Nanobody variants against the flagellar assembly factor FliW

A leucine in a strand of the flagellar assembly factor FliW stood out at the site studied here, because it met the starting nanobody through both backbone hydrogen bonding and hydrophobic packing. Every structure and binding outcome described below was computed rather than measured.

Target sequence: MIILKSERFGELNIDENEIIYFPLGIPGVPFDRFIIKDLIEPVKWLIAIDDTDVAMLIIQPFKYFPDYGFELSDEIVSVLDAKSEEELEIYVSLLKYNDGVAANLKSPFVINKNKKIGVQILLEDDRYSFKEPIKK

Starting nanobody: QVQLVESGGGLVQAGGSLRLSCAASGFFFINLYMAWFRRAPGKEREFVAAIKSYDGATFYTDSVKGRFTISRDHAKNTVSLQMNSLRPEDTAVYYCATSAAGRPYWYWGQGTRVTVSA

Here is the predicted structure of the unmutated complex.
Amino acid sequence: MIILKSERFGELNIDENEIIYFPLGIPGVPFDRFIIKDLIEPVKWLIAIDDTDVAMLIIQPFKYFPDYGFELSDEIVSVLDAKSEEELEIYVSLLKYNDGVAANLKSPFVINKNKKIGVQILLEDDRYSFKEPIKK
Amino acid sequence: QVQLVESGGGLVQAGGSLRLSCAASGFFFINLYMAWFRRAPGKEREFVAAIKSYDGATFYTDSVKGRFTISRDHAKNTVSLQMNSLRPEDTAVYYCATSAAGRPYWYWGQGTRVTVSA
Repeated sequence: MIILKSERFGELNIDENEIIYFPLGIPGVPFDRFIIKDLIEPVKWLIAIDDTDVAMLIIQPFKYFPDYGFELSDEIVSVLDAKSEEELEIYVSLLKYNDGVAANLKSPFVINKNKKIGVQILLEDDRYSFKEPIKK
Repeated sequence: QVQLVESGGGLVQAGGSLRLSCAASGFFFINLYMAWFRRAPGKEREFVAAIKSYDGATFYTDSVKGRFTISRDHAKNTVSLQMNSLRPEDTAVYYCATSAAGRPYWYWGQGTRVTVSA
């Protein structure tokens, strides 16, 4: 059990088994250990445990984008130590967009929920956008 | 590379049952479809059933609803088609297929023959 004090989140009691390691890092972010914390359904925080000021809003995309899908390379499957896609959870980051919210469908987070290993990948599929509007 | 291997075809009398199986390998798709198609003699390949990996949603062509059941074993990456109350018009080569959601094309197996005698 790790206790972190955060001005934004208050006192965080972290089970070490819930810490997600990003062996390839997250682009533009100098930290590789994260937790996921509920904010308000369906939105969650992805929080760096080494600096809780580094945090981003995420959602699982499939309720909003039911046709969202992609292939994982053998390299990424190996990094995730994944045996099947049922071990994986998919998240996409959120950002402000005009007067609403958009999802980054171009660069999903893929997390092995059992092994607590995550990656952020860049999809080369032209169908997906970095700023795809979400209907409320 | 994507590999799909069907099994379980054969000869059966009308009213009987068969279970087809498809072993899949060489891919790791998020929100994938696995499906069965069939080709009757002298006809084009037609959709039979599909299952979507994310939520387990199933889809069937009208002529097989209530008689055929598609199911998937996530751990072994296999898909099965339980075919009950078989009719002579179900006679066809049955093909396993897969795709990631939103892609415009399918990967195909070699097919397994099903013959339903009167």

Numbering runs sequentially along each chain and follows no antibody scheme. That leucine, target L72, lay in a strand with F70 and E71, and binder CDR1 residues F28, F29 and I30 ran alongside them. CDR2 and CDR3 reached the target loop containing P66 and D67, while the framework met the helical target residues E85 and E86. Each mutant was made from, and compared with, the best nanobody so far, called the template.

1. R103D, in CDR3, was strongly disfavored by the calculation. The arginine had only grazed target E71 and R127, yet the mutant could not be placed reliably on FliW. Such light contacts explain little, although a negative charge may have been unwelcome near the acidic E71.

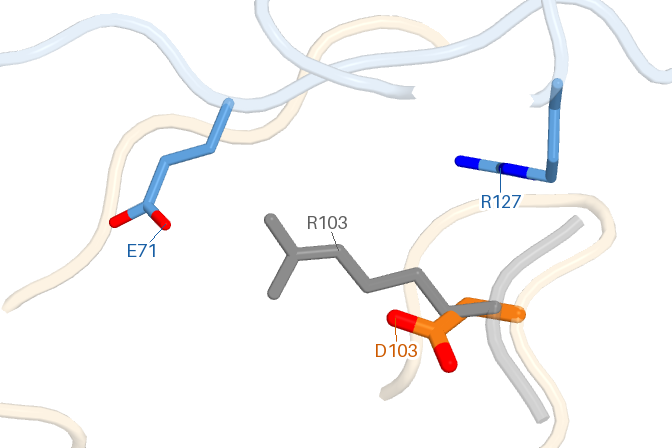
R103D beside target E71 and R127, with the old side chain in gray, the new one in orange and target residues in blue. Dashes in these pictures mark polar contacts in a single prediction; the description keeps to bonds found in a majority of the models.

2. K52R in CDR2 and A101G in CDR3 together came out ahead in the prediction, and both entered the template. The lysine had hydrogen-bonded to the backbone of target P66, and the alanine had rested against target D67. Their replacements only brushed this loop, and binder G102 lost its backbone hydrogen bond to target R127. These sparser contacts do not explain the gain, and neither change can be credited alone.

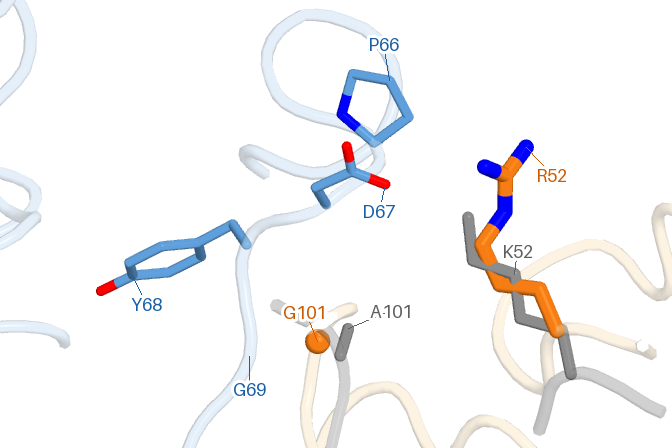
K52R and A101G with target P66, D67, Y68 and G69.

3. With G102P and R103L, the modelled interaction became much weaker. The glycine had lain lightly against target D67 and R127, and the arginine had packed against R127 despite their like charges. No dependable binding arrangement emerged for the mutant. Proline may have restricted the CDR3 backbone, or the loss of arginine may again have mattered.

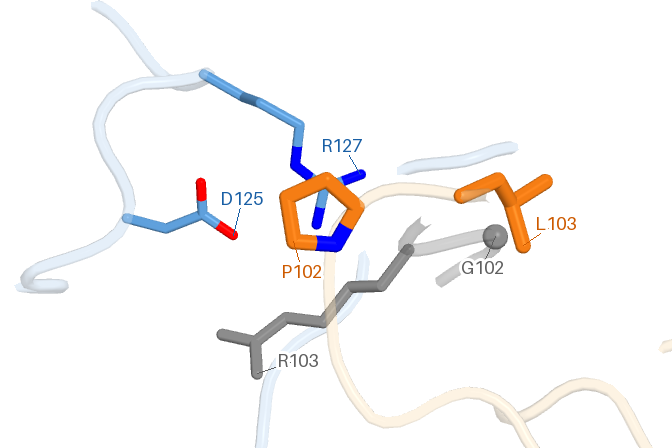
G102P and R103L laid onto the template's pose, with target D125 and R127.

4. G101Y was predicted to be very harmful. The glycine had just reached target D67, Y68 and G69, whereas the tyrosine mutant had no well-defined position on the target. A large ring probably could not fit where CDR3 approached this loop.

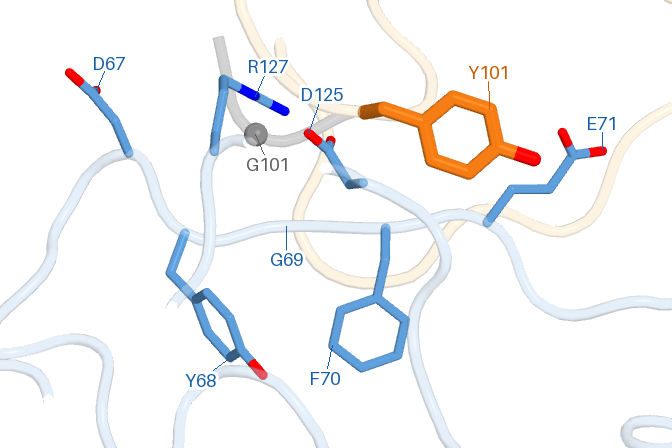
G101Y laid onto the template's pose, with target D67 to E71, D125 and R127.

5. The predicted effect of F28N with Y33F, both in CDR1, was strongly negative. Binder F28 had paired its backbone with target L72 and nestled among L72, V77, L88 and the stretch from A82 to E85. Binder Y33 had hydrogen-bonded to target D67. The mutant gave no trustworthy complex, plausibly because a small polar amide could not fill the largely hydrophobic pocket, although removal of the tyrosine hydroxyl may have contributed.

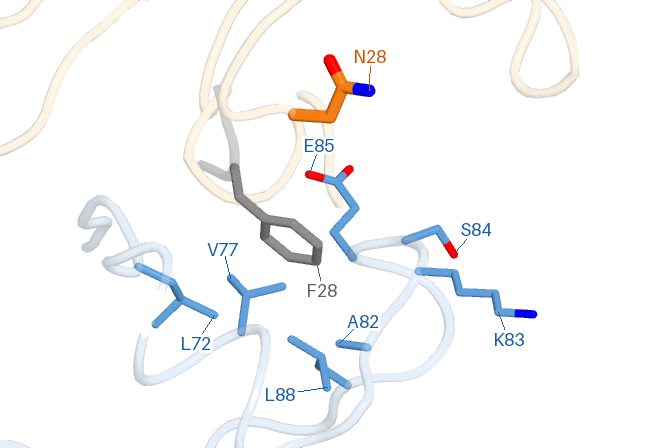
F28N laid onto the template's pose, with target L72, V77, A82 to E85 and L88.

6. R52H combined with A100V fell behind in the prediction. The histidine kept only a marginal contact with target P66, while the valine, in CDR3, extended the alanine's packing from target F70 to G69 as well. Hydrogen bonds from binder Y33 to target D67 and from binder H74 to target E86 disappeared. The added packing apparently did not compensate, but either change could have been responsible.

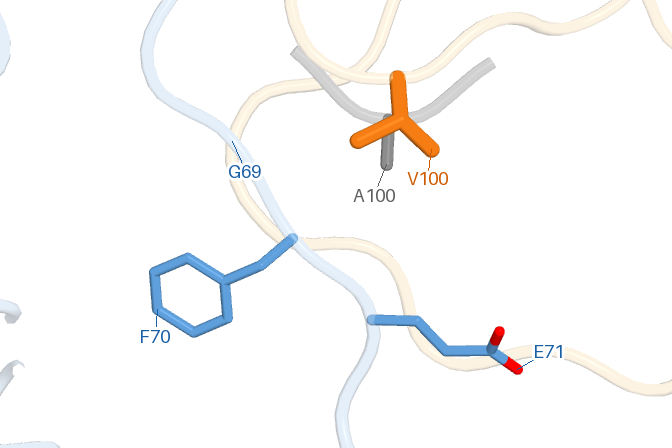
A100V with target G69, F70 and E71.

7. The calculation strongly disfavored R52E. The arginine had skimmed target P66 and D67; the glutamate skimmed only P66, and binder H74 lost its hydrogen bond to target E86. Repulsion from the acidic D67 is a reasonable inference, consistent with lysine and arginine both being accommodated here.

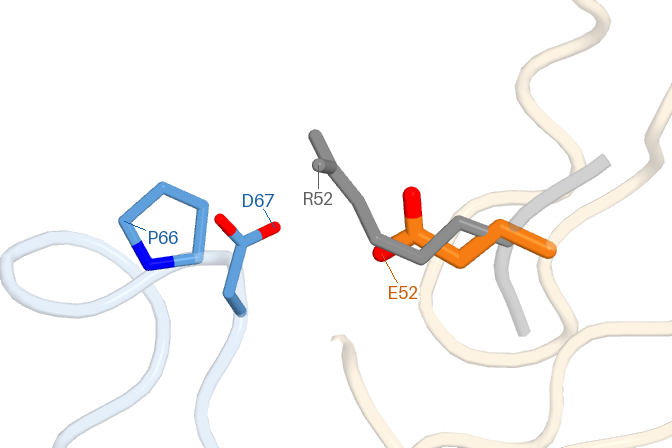
R52E with target P66 and D67.

8. Y54Q, in CDR2, was predicted to be harmless but offered no advantage, so the template kept its tyrosine. The glutamine still lay against target F62 but gave up the tyrosine's hydrogen bond to that residue's backbone and its packing with target P66. New contacts may have offset this, as binder R52 settled against P66 and formed a salt bridge with target D67, and the backbone of binder A100 bonded to target R127.

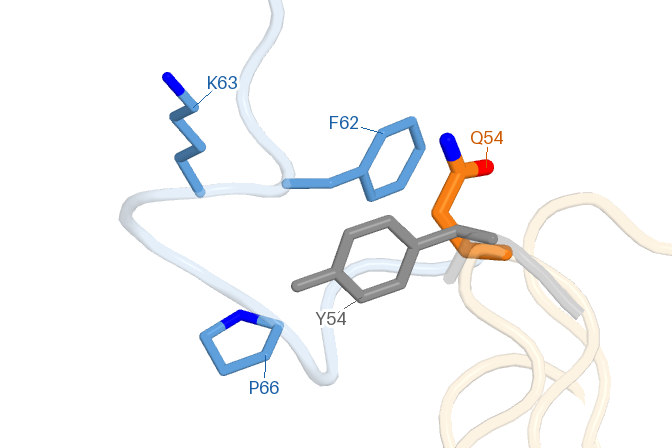
Y54Q with target F62, K63 and P66.

9. W106K, in CDR3, strengthened the modelled interaction and was carried forward. The tryptophan had made no persistent contact with FliW, whereas the lysine formed a salt bridge with target E71, and neighboring binder Y107 gained a hydrogen bond to the same glutamate. Giving this acidic side chain a complementary partner probably accounted for the gain.

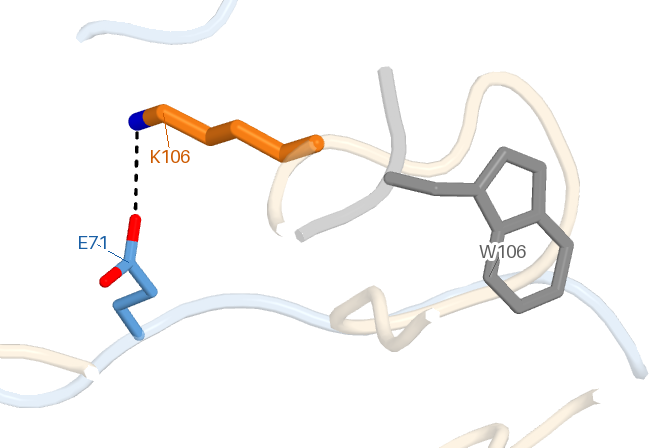
W106K with target E71.

10. F29Y together with G102Y had a negative predicted effect. Either ring at binder position 29 leaned on target E71. The new Y102 engaged target D67 and R127 more closely than glycine had, packing against the former and hydrogen-bonding to both through its backbone. However, binder Y107 lost its hydrogen bond to E71, which may have outweighed these additions; the two changes were not tested separately.

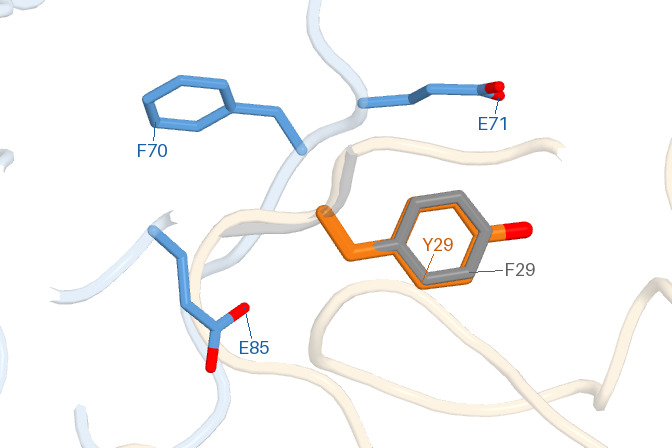
F29Y with target F70, E71 and E85.

11. L32N, in CDR1, was favored by the calculation and joined the template. Neither residue touched the target consistently, so the contacts supply no explanation. A polar side chain may simply have suited this part of the binder loop better.

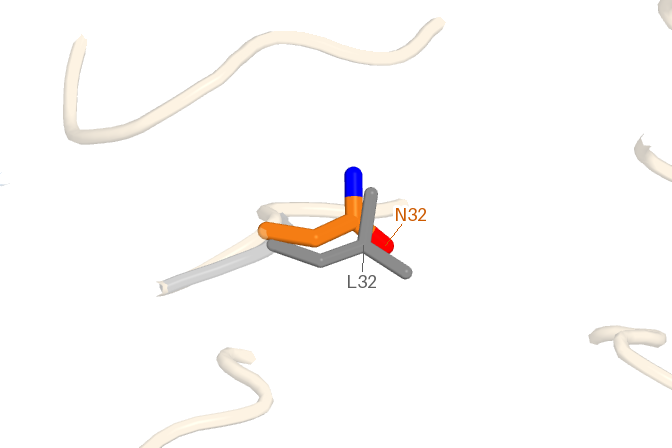
L32N, with no target residue close enough to be drawn.

12. The modelled interaction weakened with I30M. The isoleucine had sat in a hydrophobic patch formed by target F62, F70, L72 and I90. Methionine preserved the backbone hydrogen bond with F70 but left F62 and reached toward target E85 and L88. The template's salt bridge between binder R52 and target D67 also vanished, as did the bond from binder G102 to target R127. The longer, unbranched side chain seemed a poorer fit for the patch.

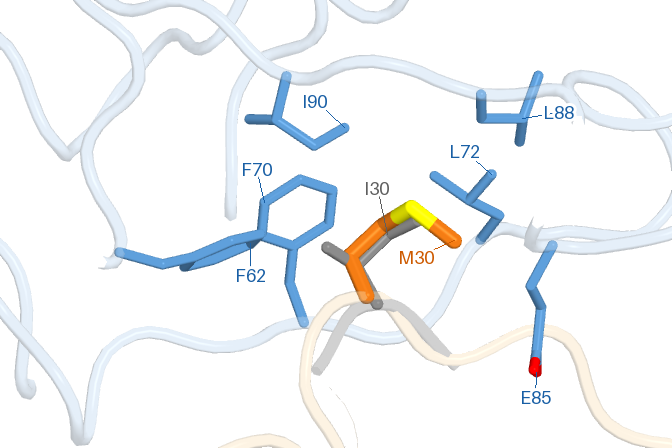
I30M with target F62, F70, L72, E85, L88 and I90.

13. F28I paired with Y107N came out behind in the prediction. The isoleucine retained the backbone bond to target L72 and much of the phenylalanine's packing, but no longer reached target K83 or L88. The asparagine lost the tyrosine's hold on target E71. Contacts elsewhere rearranged, with binder R103 gaining a salt bridge to target D125 and binder R52 losing its bridge to target D67. An underfilled pocket, a less engaged E71, or both could explain the decline.

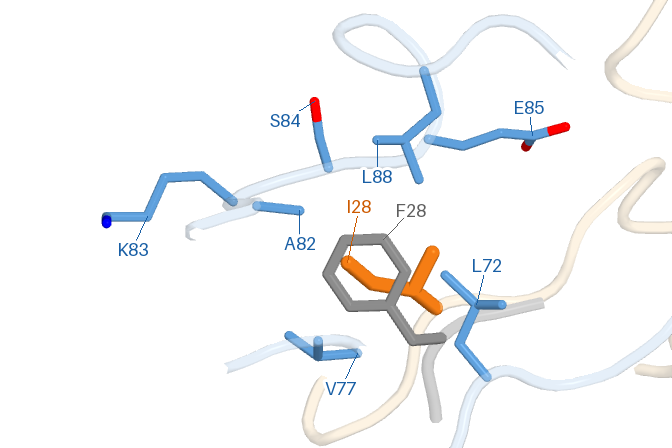
F28I with target L72, V77, A82 to E85 and L88.

14. A100S with G101K was predicted to be highly harmful. The alanine had packed against target F70 and E71 and bonded through its backbone to target R127, whereas the serine merely grazed G69 and F70. The lysine, like the glycine before it, made only faint contacts, and binder G102 lost its backbone pairing with target D67. Added polarity at 100 or bulk at 101 may have displaced CDR3, the latter in keeping with G101Y.

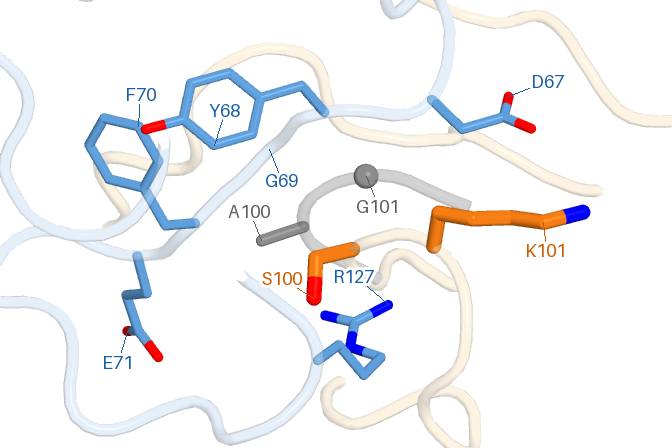
A100S and G101K with target D67 to E71 and R127.

15. For I30V with N32E, the predicted effect was positive, and both changes were retained. The valine kept the isoleucine's hydrophobic partners and its backbone bond to target F70. The glutamate, replacing an asparagine with no lasting contact, lay near target E85, a pairing that would ordinarily be repulsive. Binder S53 gained a hydrogen bond to E85 and binder A100 packed against target G69, while binder G102 lost its backbone bonds to the target. A small shift in seating may have helped, but the contacts single out neither change.

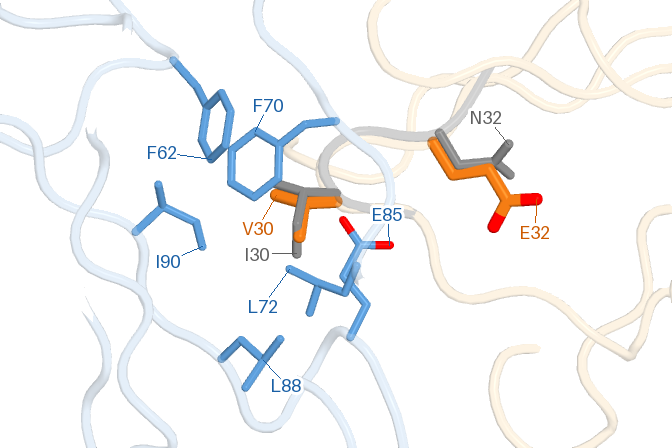
I30V and N32E with target F62, F70, L72, E85, L88 and I90.

16. F29L with V30I was disfavored by the calculation. Like the phenylalanine, the leucine lay against target E71, and it added a backbone hydrogen bond to target E85, while binder S53 lost its own bond to E85. The restored isoleucine had the same partners as valine. The result could reflect a preference for a ring at 29, for the smaller residue at 30, or for both.

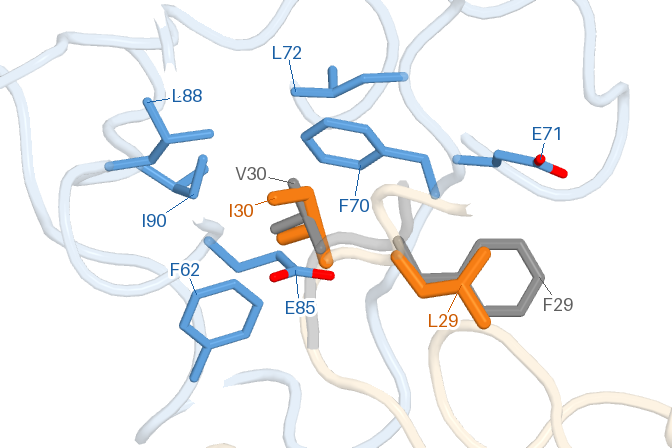
F29L and V30I with target F62, F70, E71, L72, E85, L88 and I90.

The best design overall was mutant 15, which differed from the start by I30V, L32E, K52R, A101G and W106K. It came out far ahead of the starting nanobody in the prediction, and its interface was modelled with confidence.

Final nanobody: QVQLVESGGGLVQAGGSLRLSCAASGFFFVNEYMAWFRRAPGKEREFVAAIRSYDGATFYTDSVKGRFTISRDHAKNTVSLQMNSLRPEDTAVYYCATSAGGRPYKYWGQGTRVTVSA

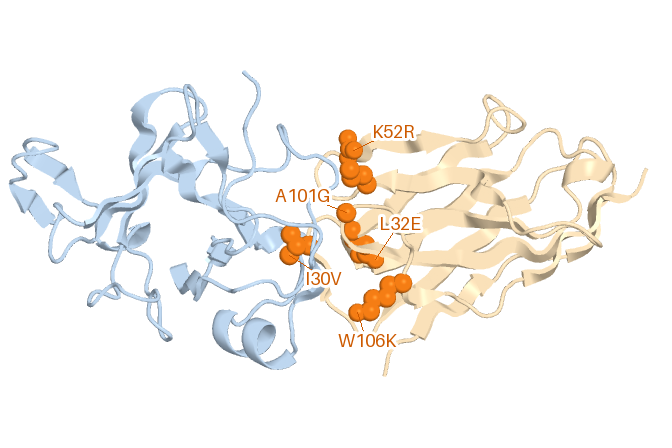
The final complex, with FliW in pale blue, the nanobody in pale orange and the side chains that differ from the start as orange spheres.

Overall, the predictions favored a binder whose CDR1 backbone paired with target F70 and L72. They favored phenylalanine at binder position 28, in the pocket lined by target L72, V77 and L88, and a compact, branched hydrophobic residue at 30, against target F62, F70, L72 and I90. Around this core, the acidic surface was best met by lysine at binder 106 together with F29 and Y107 at target E71, and by a basic residue at 52 and Y33 near target D67. Binder S53 and H74 supplied hydrogen bonds to target E85 and E86. The preferred CDR3 kept small residues at 100 to 102 and arginine at 103, while position 32 did better with a polar side chain and position 54 accepted tyrosine or glutamine.

The predictions argued against acidic residues at binder positions 52 and 103, bulk at 101 and methionine at 30. Smaller residues at 28, and the replacements tried at 29, 33, 100, 102 and 107, were also disfavored, though that evidence came only from paired changes.